Notes on a minibinder for a Streptomyces YbjN domain-containing protein

The target was a YbjN domain-containing protein from an unclassified Streptomyces, possibly a single domain of it.

Target sequence: MATFSDTWRQLLHDYAREKDYRYQVSGDTRLLQFSVDNPGRDSVTLLVADIGEMVHFSMTDSGFIPKDKVPLAVAAVNQYNQEHLLPKAYVYENDSGQSDLHGGWTLPGVLEVTPAQFSEIMDWALSVCLELFDWLHEHYGL

Starting binder: ESIVRSRRGREYRLRQPDLDPDDVLPAEDELDPNVFKLDPEGDSPQSRFLRRLVRDFYRIFRGYFRRR

A model of the two together, with the target as the first chain:
């Protein structure tokens, strides 16, 4: 039986085809971008990356945190993480010194995942990341 | 357009723009050789945080910034 490390690319392809989602491929990564109607957001981008023993999902929105609000954002994601188990909420600083908000989720590559399970996992990962962004906006104006 | 529902019952709409045949982006058959490379020397923490979060999400979403 093939493990998730071997099958996730095909599972994602089939999921995206069923949903009519387009995505970009680069090596062991996939990139999906959506317009959203969440307050305070225009779009979100989801990275899916294989790092050997794990497959990582990370969603960010289209904006950067104003520099003077970065300490607030750090406190906000910490509060979120104390109150919620998913997703991994974090502030990420890119190579240009700009910071943005992320929700992350990782699955072990040793799993055996069916297409139906993968569809549920993807829908869940998308939903909790979008809930995080709503929570940050509602509670912190981020 | 699709709808993703949270466990609390909130609905989130996810859309991708409809593409006019004249606006279709080229197929991404070509890879930048430096976009992402898993480091087999595996130097945590977390493989240098996912190889600097996959080169800062393809230098801030490269694939989707080529639309006209």
């Amino acid at each position: 039986m093939a493990t998730f490390s071997d099958t996730w690319r095909q599972l994602l392809h089939d999921y995206a085809r069923e949903k009519d989602y387009r995505y970009q491929v680069s090596g062991d990564t996939r990139l999906l971008q959506f317009s959203v109607d969440n307050p305070g957001r225009d779009s979100v981008t989801l990275l899916v990356a294989d790092i050997g023993e794990m497959v990582h999902f990370s969603m960010t929105d289209s904006g950067f945190i104003p520099k003077d609000k970065v300490p607030l954002a750090v406190a906000a994601v910490n509060q979120y993480n104390q109150e919620h188990l998913l997703p991994k909420a974090y502030v990420y600083e890119n190579d240009s010194g700009q910071s943005d908000l992320h929700g992350g989720w990782t699955l072990p590559g040793v799993l055996e995942v069916t297409p139906a399970q993968f569809s549920e996992i993807m829908d869940w990962a998308l939903s909790v990341c979008l809930e995080l962004f709503d929570w940050l906006h509602e509670h912190y104006g981020l | 357009e699709s709808i993703v529902r949270s466990r609390r019952g909130r609905e989130y709409r996810l859309r991708q723009p409809d593409l006019d045949p004249d606006d279709v982006l080229p197929a991404e058959d070509e890879l930048d050789p430096n976009v992402f490379k898993l480091d087999p020397e595996g130097d945590s923490p977390q493989s240098r945080f996912l190889r600097r979060l996959v080169r800062d999400f393809y230098r801030i979403f490269r694939g989707y910034f080529r639309r006209r």

Every structure and outcome here was computed, and none was checked by experiment.

The first candidate combined Ser6Asn and Arg7Met. Binder Ser6 had hydrogen-bonded to target Glu131, and Arg7 had rested against target Trp124. With both swaps in place, predicted binding stayed about level. The complex could not be modelled reliably, so the new contacts were unknown. The starting design remained the baseline.

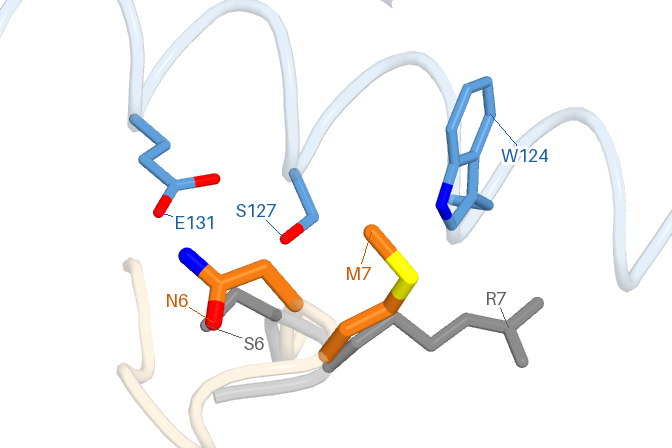
Ser6Asn and Arg7Met near target Trp124, Ser127 and Glu131, with old side chains gray, new ones orange and target residues blue. In every panel, a dashed line is a polar contact in that particular model; the text counts only contacts that most of the models share.

Next came Phe36Ser, at a binder strand residue that only grazed target Asp28 and Asp50. Predicted verdict: neutral. Ser36 made no lasting contact, and binder Leu19 left target Arg22. The ring apparently contributed little in this arrangement. The baseline stood.

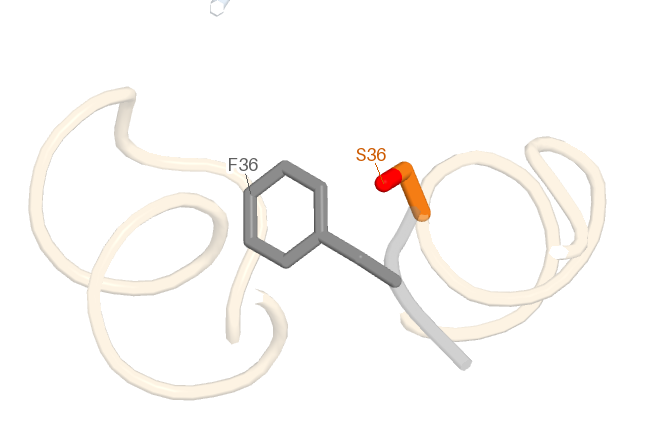
Phe36Ser, with the old binder laid onto the new pose and no target residue near enough to draw.

Ser6Tyr was paired with Gln16Gly. Binder Ser6 had bonded to target Glu131, while Gln16, in a loop, had lain against target Tyr21, Arg22 and Phe34 and bonded to the backbone of Arg22 and Gln33. The model suggested this binder would hold the target less avidly, and it was dropped. No dependable pose emerged. Glycine may have removed a loop anchor, or tyrosine may have crowded a small site.

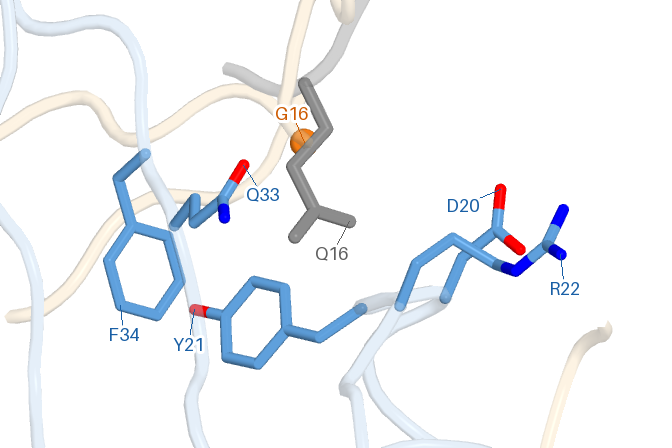
Gln16Gly beside target Asp20, Tyr21, Arg22, Gln33 and Phe34.

Ile60Arg and Tyr64Asp both changed the binder's helix, where Ile60 had brushed target Phe64 and Tyr64 had packed against target Gln33. With these swaps, computed binding hardly moved. Arg60 formed a salt bridge with target Asp100, leaned on Phe64 and bonded to the backbone of Asp61 and Ser62. Asp64 merely skimmed target Gln24. Gains and losses may have cancelled, and neither swap was kept.

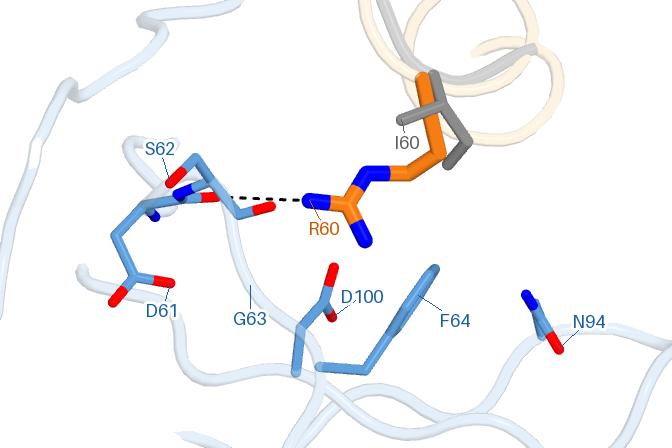
Ile60Arg among target Asp61, Ser62, Gly63, Phe64, Asn94 and Asp100.

Tyr58Arg replaced a helix residue that had packed against target Ser26 and Leu31 and hydrogen-bonded to Thr29. Predicted verdict: a large gain. Arg58 itself held no stable contact, but the binder took a different pose. Its strand around Phe36 now paired with target Tyr23 and Val25, and its Ile60 lay against target Tyr90 and Tyr92. Perhaps the tyrosine had held the helix in a poorer arrangement, or the charged arginine preferred to face water. This candidate became the baseline.

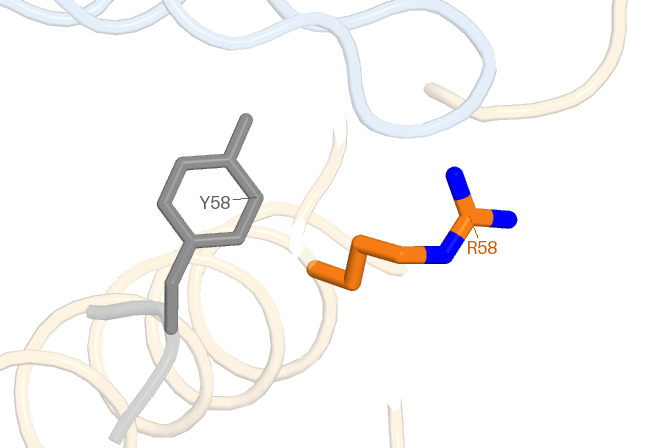
Tyr58Arg, with the old binder laid onto the new pose and no target residue within drawing range.

Pro33Gly came with Val35Pro. The binder's loop residue Pro33 had no regular partner, whereas its strand residue Val35 had sat against target Tyr23 and Val25. This binder was expected to bind far less avidly and was set aside. Its placement was uncertain. Proline lacks a backbone NH and fits strands poorly, so it may have disrupted the pairing, though glycine could also have loosened the loop.

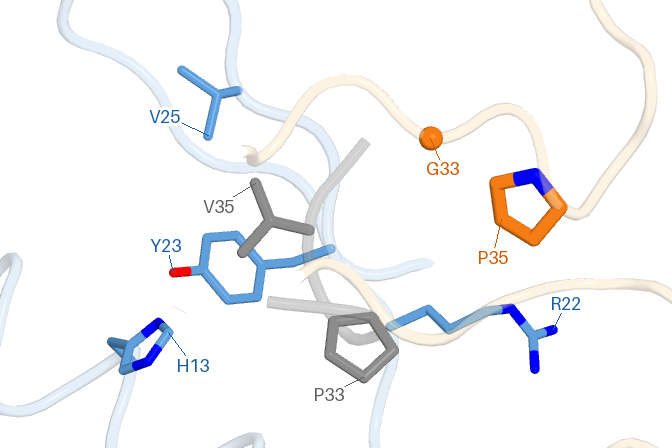
Val35Pro and Pro33Gly laid onto the earlier design's pose, near target His13, Arg22, Tyr23 and Val25.

Val35Pro was then combined with Lys37Val. On the binder's strand, Val35 had touched target Tyr23 and Val25, and Lys37 had also touched Val25. With this pair in place, predicted binding fell sharply, and the baseline stayed. Again there was no trustworthy pose. The shared proline was the likelier cause, since valine generally suits strands.

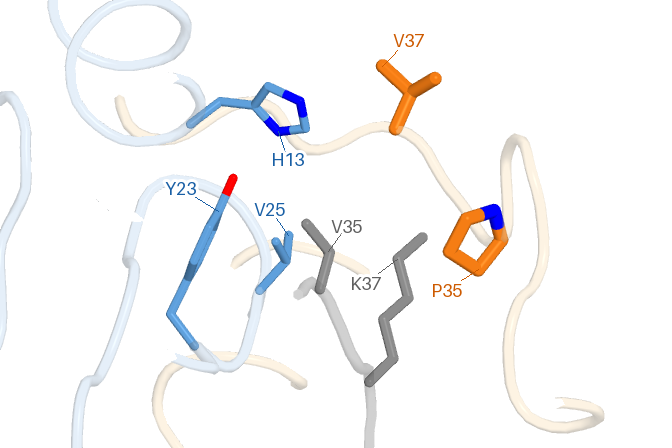
Val35Pro and Lys37Val laid onto the earlier design's pose, near target His13, Tyr23 and Val25.

Leu19Val shortened a binder loop residue that only just reached target Arg22. Computed verdict: neutral. Val19 made the same glancing contact. Elsewhere, binder Leu38 gained a backbone bond with target Val25, and binder Val4 lost target Asp123. The position seemed too peripheral for this small change to matter, and the swap was not kept.

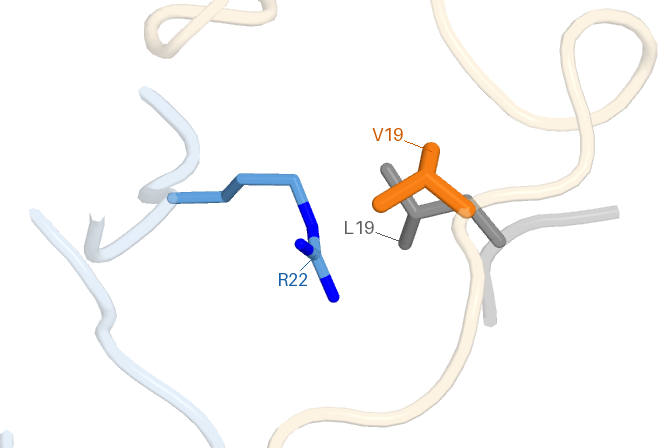
Leu19Val next to target Arg22.

Another candidate joined Val35Pro to Gln46Asn. Binder Val35 had rested on target Tyr23 and Val25, and the helix residue Gln46 had hydrogen-bonded to target Gln33. The prediction was for much less avid binding, so the baseline held. No pose could be assigned with confidence. The shorter asparagine might not have reached its partner, but all three proline-bearing candidates had fared alike, which implicated position 35 without isolating it.

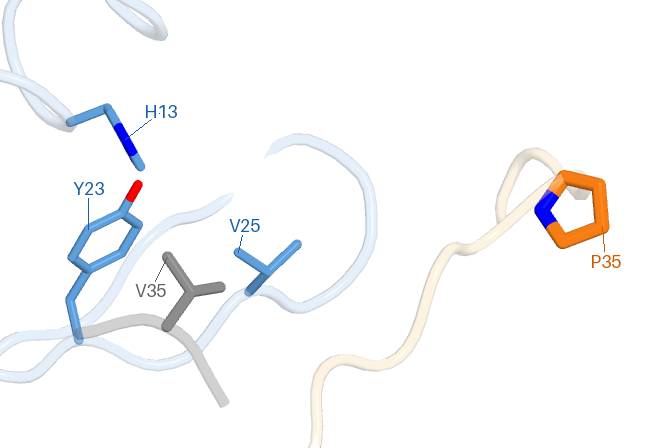
Val35Pro laid onto the earlier design's pose, beside target His13, Tyr23 and Val25.

Phe36Ser and Ile60Arg were tried together. In the current baseline, Phe36 had packed against target Arg22, Tyr23 and Gln24 and made backbone bonds with Tyr23 and Val25, while Ile60 had lain on target Tyr90 and Tyr92. With both swaps, modelled binding dropped steeply, and they were discarded. The pose shifted: Ser36 lost the strand pairing and only grazed target Asp28, and Arg60 moved to target Phe64 and Asp100. The ring, dispensable in the starting pose, had plausibly become an anchor.

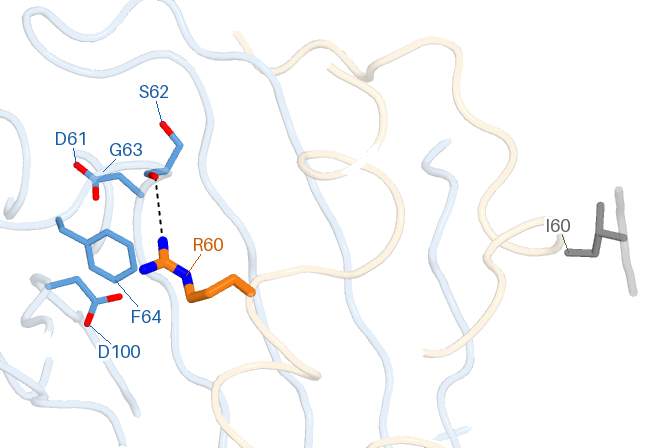
Ile60Arg, with the old binder laid onto the new pose, near target Asp61, Ser62, Gly63, Phe64 and Asp100.

Val4Leu accompanied Leu50Ser. Binder Val4 had packed against Asp123, Leu126 and Ser127 on a target helix, and binder Leu50 had lightly touched target Gln24, Leu31, Gln33 and Thr45. Predicted verdict: a large loss. Leu4 kept the same partners and Ser50 bonded to target Thr29, while binder Pro17 lost target Gln33 and Phe34. These changes did not clearly explain so large a drop. Neither swap went forward.

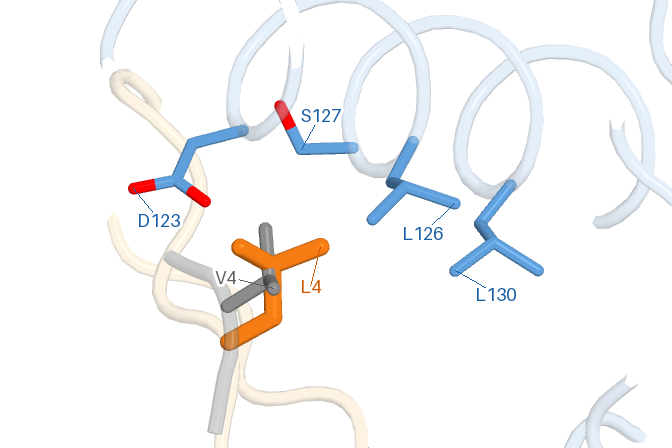
Val4Leu against target Asp123, Leu126, Ser127 and Leu130.

Arg15Trp was combined with Phe36Thr. Binder Arg15 had made a backbone bond with target Ser35 and a salt bridge with Asp37, and binder Phe36 had lain along target Arg22 to Val25. The model pointed to far less avid binding, leaving the baseline unchanged. Trp15 kept the backbone bond and covered target Ser35, Val36 and Asp37, but could not form a salt bridge. Thr36 retained only the backbone link to target Tyr23. Losing either the charge or the ring could have been responsible.

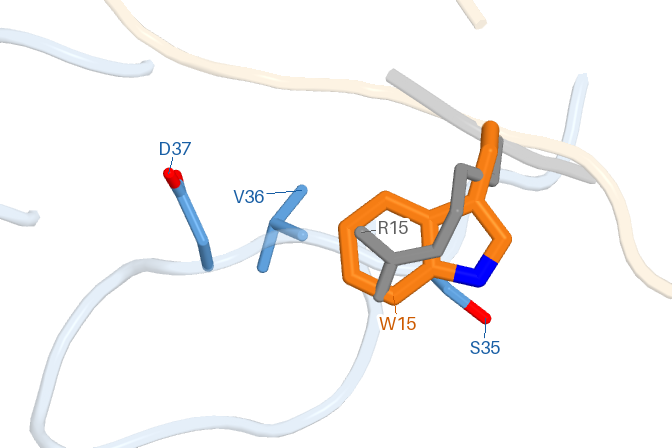
Arg15Trp over target Ser35, Val36 and Asp37.

Tyr12Asn came with Pro33Leu. Binder Tyr12 had nestled against target Asn38, Leu130, Glu131 and Asp134, hydrogen-bonding to the last, and binder Pro33 had no settled contact. With these swaps in place, predicted binding fell heavily, and they were dropped. Neither new residue engaged the target, the pose shifted, and binder Ser2 lost target Tyr21. Asparagine was probably too short to replace the tyrosine, although losing the rigid proline may also have mattered.

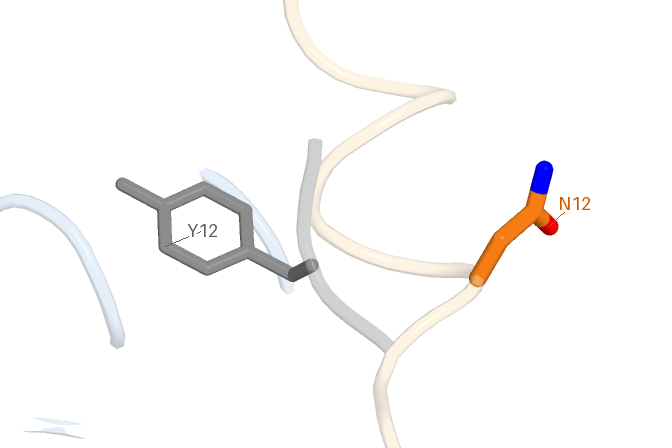
Tyr12Asn, with the old binder laid onto the new pose and no target residue close enough to show.

Ile60Arg was next paired with Arg66Ala, both in the binder's helix. Ile60 had packed against target Tyr90 and Tyr92, and Arg66 had no consistent partner. Predicted verdict: a gain. Arg60 stayed against both tyrosines and added a hydrogen bond to Tyr90, while Ala66 remained out of contact. Binder Glu30 replaced Asp32 in bonding to target His13. Arginine can lie along aromatic rings while donating hydrogen bonds, which may have helped here, but its two earlier outings had brought no gain and alanine favors helices, so the credit could not be divided. Both swaps entered the baseline.

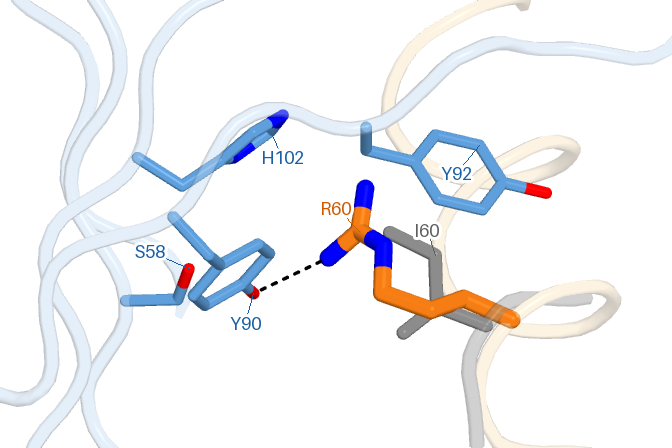
Ile60Arg near target Ser58, Tyr90, Tyr92 and His102.

Phe36Tyr and Gln46His followed. Binder Phe36 had packed and paired along target Arg22 to Val25, and binder Gln46 had bonded to target Gln33. This binder was predicted to bind less avidly and was not adopted. Both new residues preserved those contacts, but binder Pro17, Ala27 and Leu53 lost target Phe34, Val25 and Leu31, respectively. Subtle repacking was possible, though the local contacts offered no explanation.

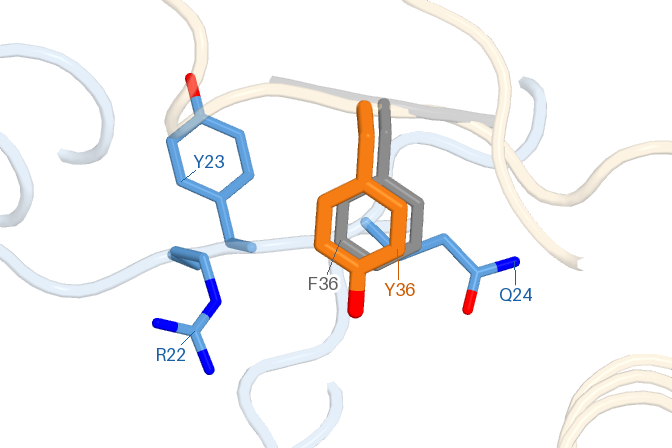
Phe36Tyr alongside target Arg22, Tyr23 and Gln24.

Arg13Lys and Leu14Phe changed neighbors on a binder strand. Arg13 had skimmed target Ser35, Val36 and Asp37, and Leu14 had rested on target Phe34. With the pair in place, computed binding fell, and the baseline stood. Lys13 gained a backbone bond with target Asp37, and Phe14 reached target Tyr21, Val36 and Leu126 as well as Phe34. Binder Arg8 lost target Glu131, and binder Arg15 lost a bond to target Ser35. The bulkier ring may have nudged the strand out of place despite touching more.

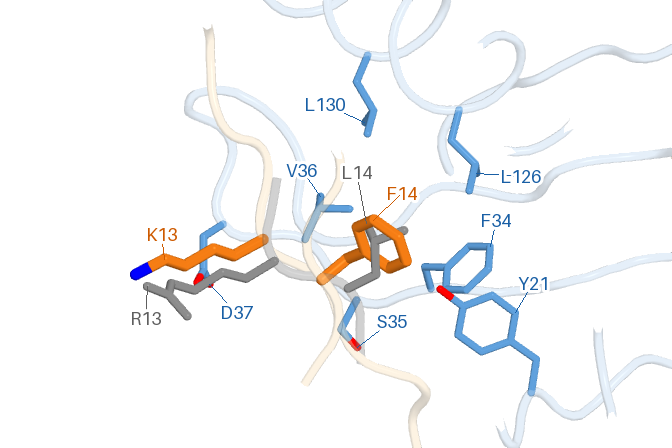
Leu14Phe and Arg13Lys among target Tyr21, Phe34, Ser35, Val36, Asp37, Leu126 and Leu130.

Phe36Ser was combined with Phe65Asp. Binder Phe36 had lain along the target strand at Tyr23, and Phe65, in the binder's helix, had packed against target Ile51. Modelled verdict: a large loss. The pose shifted, Ser36 once more only brushed target Asp28, and Asp65 found no partner. The repeated loss of pairing supported a role for the ring at 36, and aspartate was also a poor chemical match for isoleucine. The candidate was dropped.

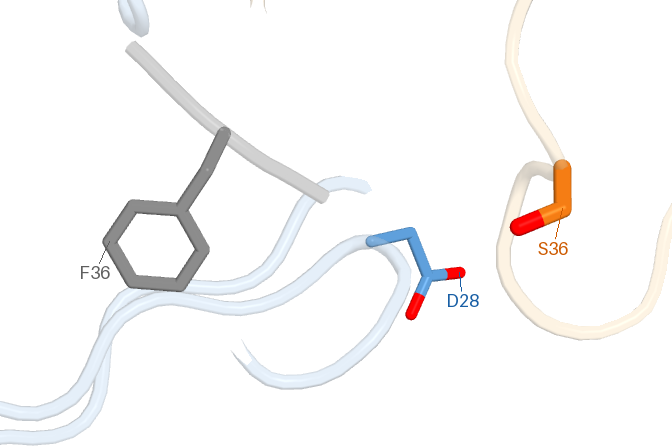
Phe36Ser, with the old binder laid onto the new pose, near target Asp28.

Tyr12Asp was tried with Asn34Gln. Binder Tyr12 had packed against target Asn38, Leu130, Glu131 and Asp134. The binder's loop residue Asn34 had bonded to target Asp20, touched Tyr21 and Arg22, and paired with the Tyr23 backbone. Much less avid binding was expected of this candidate, which was set aside. Asp12 lost contact, perhaps through being short and repelled by the nearby acids. Gln34 kept the Tyr23 pairing but traded target Asp20 for the backbone of Ala16 and Tyr21. New salt bridges from binder Arg8 to target Glu120 and Asp123 evidently did not compensate.

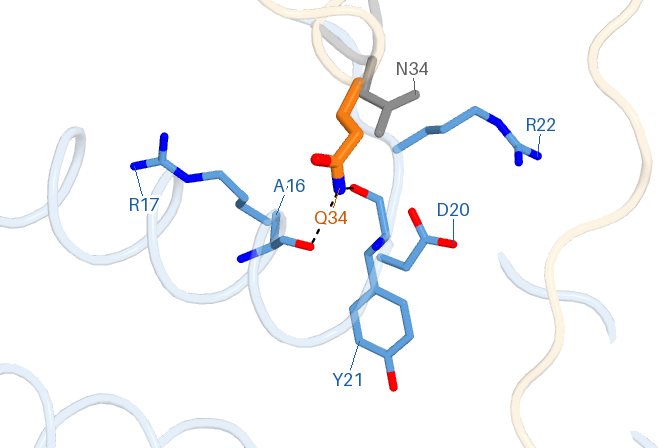
Asn34Gln near target Ala16, Arg17, Asp20, Tyr21 and Arg22.

Asn34Tyr was made alone, at the binder residue that had bonded to target Asp20 and Tyr23 and touched Tyr21 and Arg22. With tyrosine in place, predicted binding fell. Tyr34 kept the backbone pairing and leaned on target Arg17 and Asp20, but lost the Asp20 hydrogen bond, as glutamine had. Asparagine's short amide seemed the better fit. The swap was not kept.

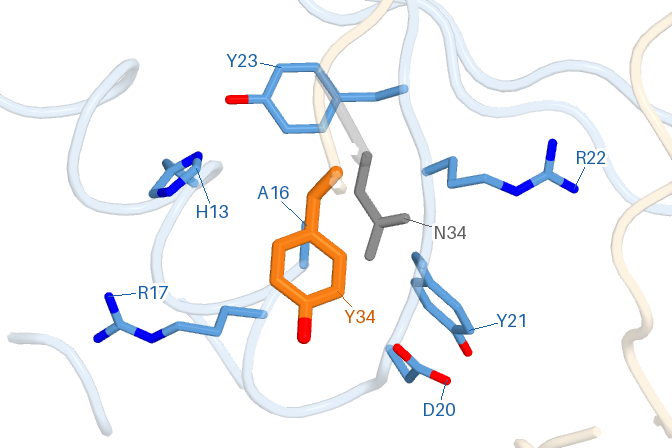
Asn34Tyr among target His13, Ala16, Arg17, Asp20, Tyr21, Arg22 and Tyr23.

The best design carried Tyr58Arg, Ile60Arg and Arg66Ala. It was predicted to bind far better than the start, with a confidently modelled interface.

Final binder: ESIVRSRRGREYRLRQPDLDPDDVLPAEDELDPNVFKLDPEGDSPQSRFLRRLVRDFRRRFRGYFARR

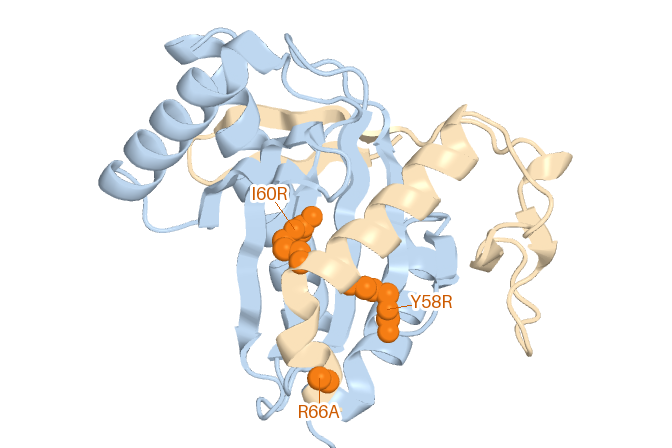
The whole final complex, with the target pale blue, the binder pale orange and side chains that differ from the start as orange spheres.

The predictions favored a binder that paired backbones with the target in two places: binder residues 34 to 36 along target Tyr23 and Val25, and binder Arg15 with target Ser35. The preferred side chains there were a short amide at 34 for target Asp20, valine at 35, phenylalanine at 36, and a positive charge at 15 near target Asp37. Binder Tyr12 supplied a ring and a hydrogen bond to the target helix around Leu130 and Asp134, with binder Arg10 pairing with target Asp134 and Glu138.

On the binder's helix, the models favored arginine over tyrosine at 58, apparently for its effect on the pose, and arginine at 60 against target Tyr90 and Tyr92, together with alanine at 66. Binder Leu53, Val54, Phe57, Phe61, Tyr64 and Phe65 formed a nonpolar face over the target sheet, including Leu31, Leu47 and Ile51, though none was varied alone.

The predictions argued against proline at binder position 35, small polar residues at 12 or 36, and larger residues at 34, with most of that evidence coming from paired swaps. Extra contacts alone did not ensure better predicted binding, and a position that seemed expendable in one pose could matter in another.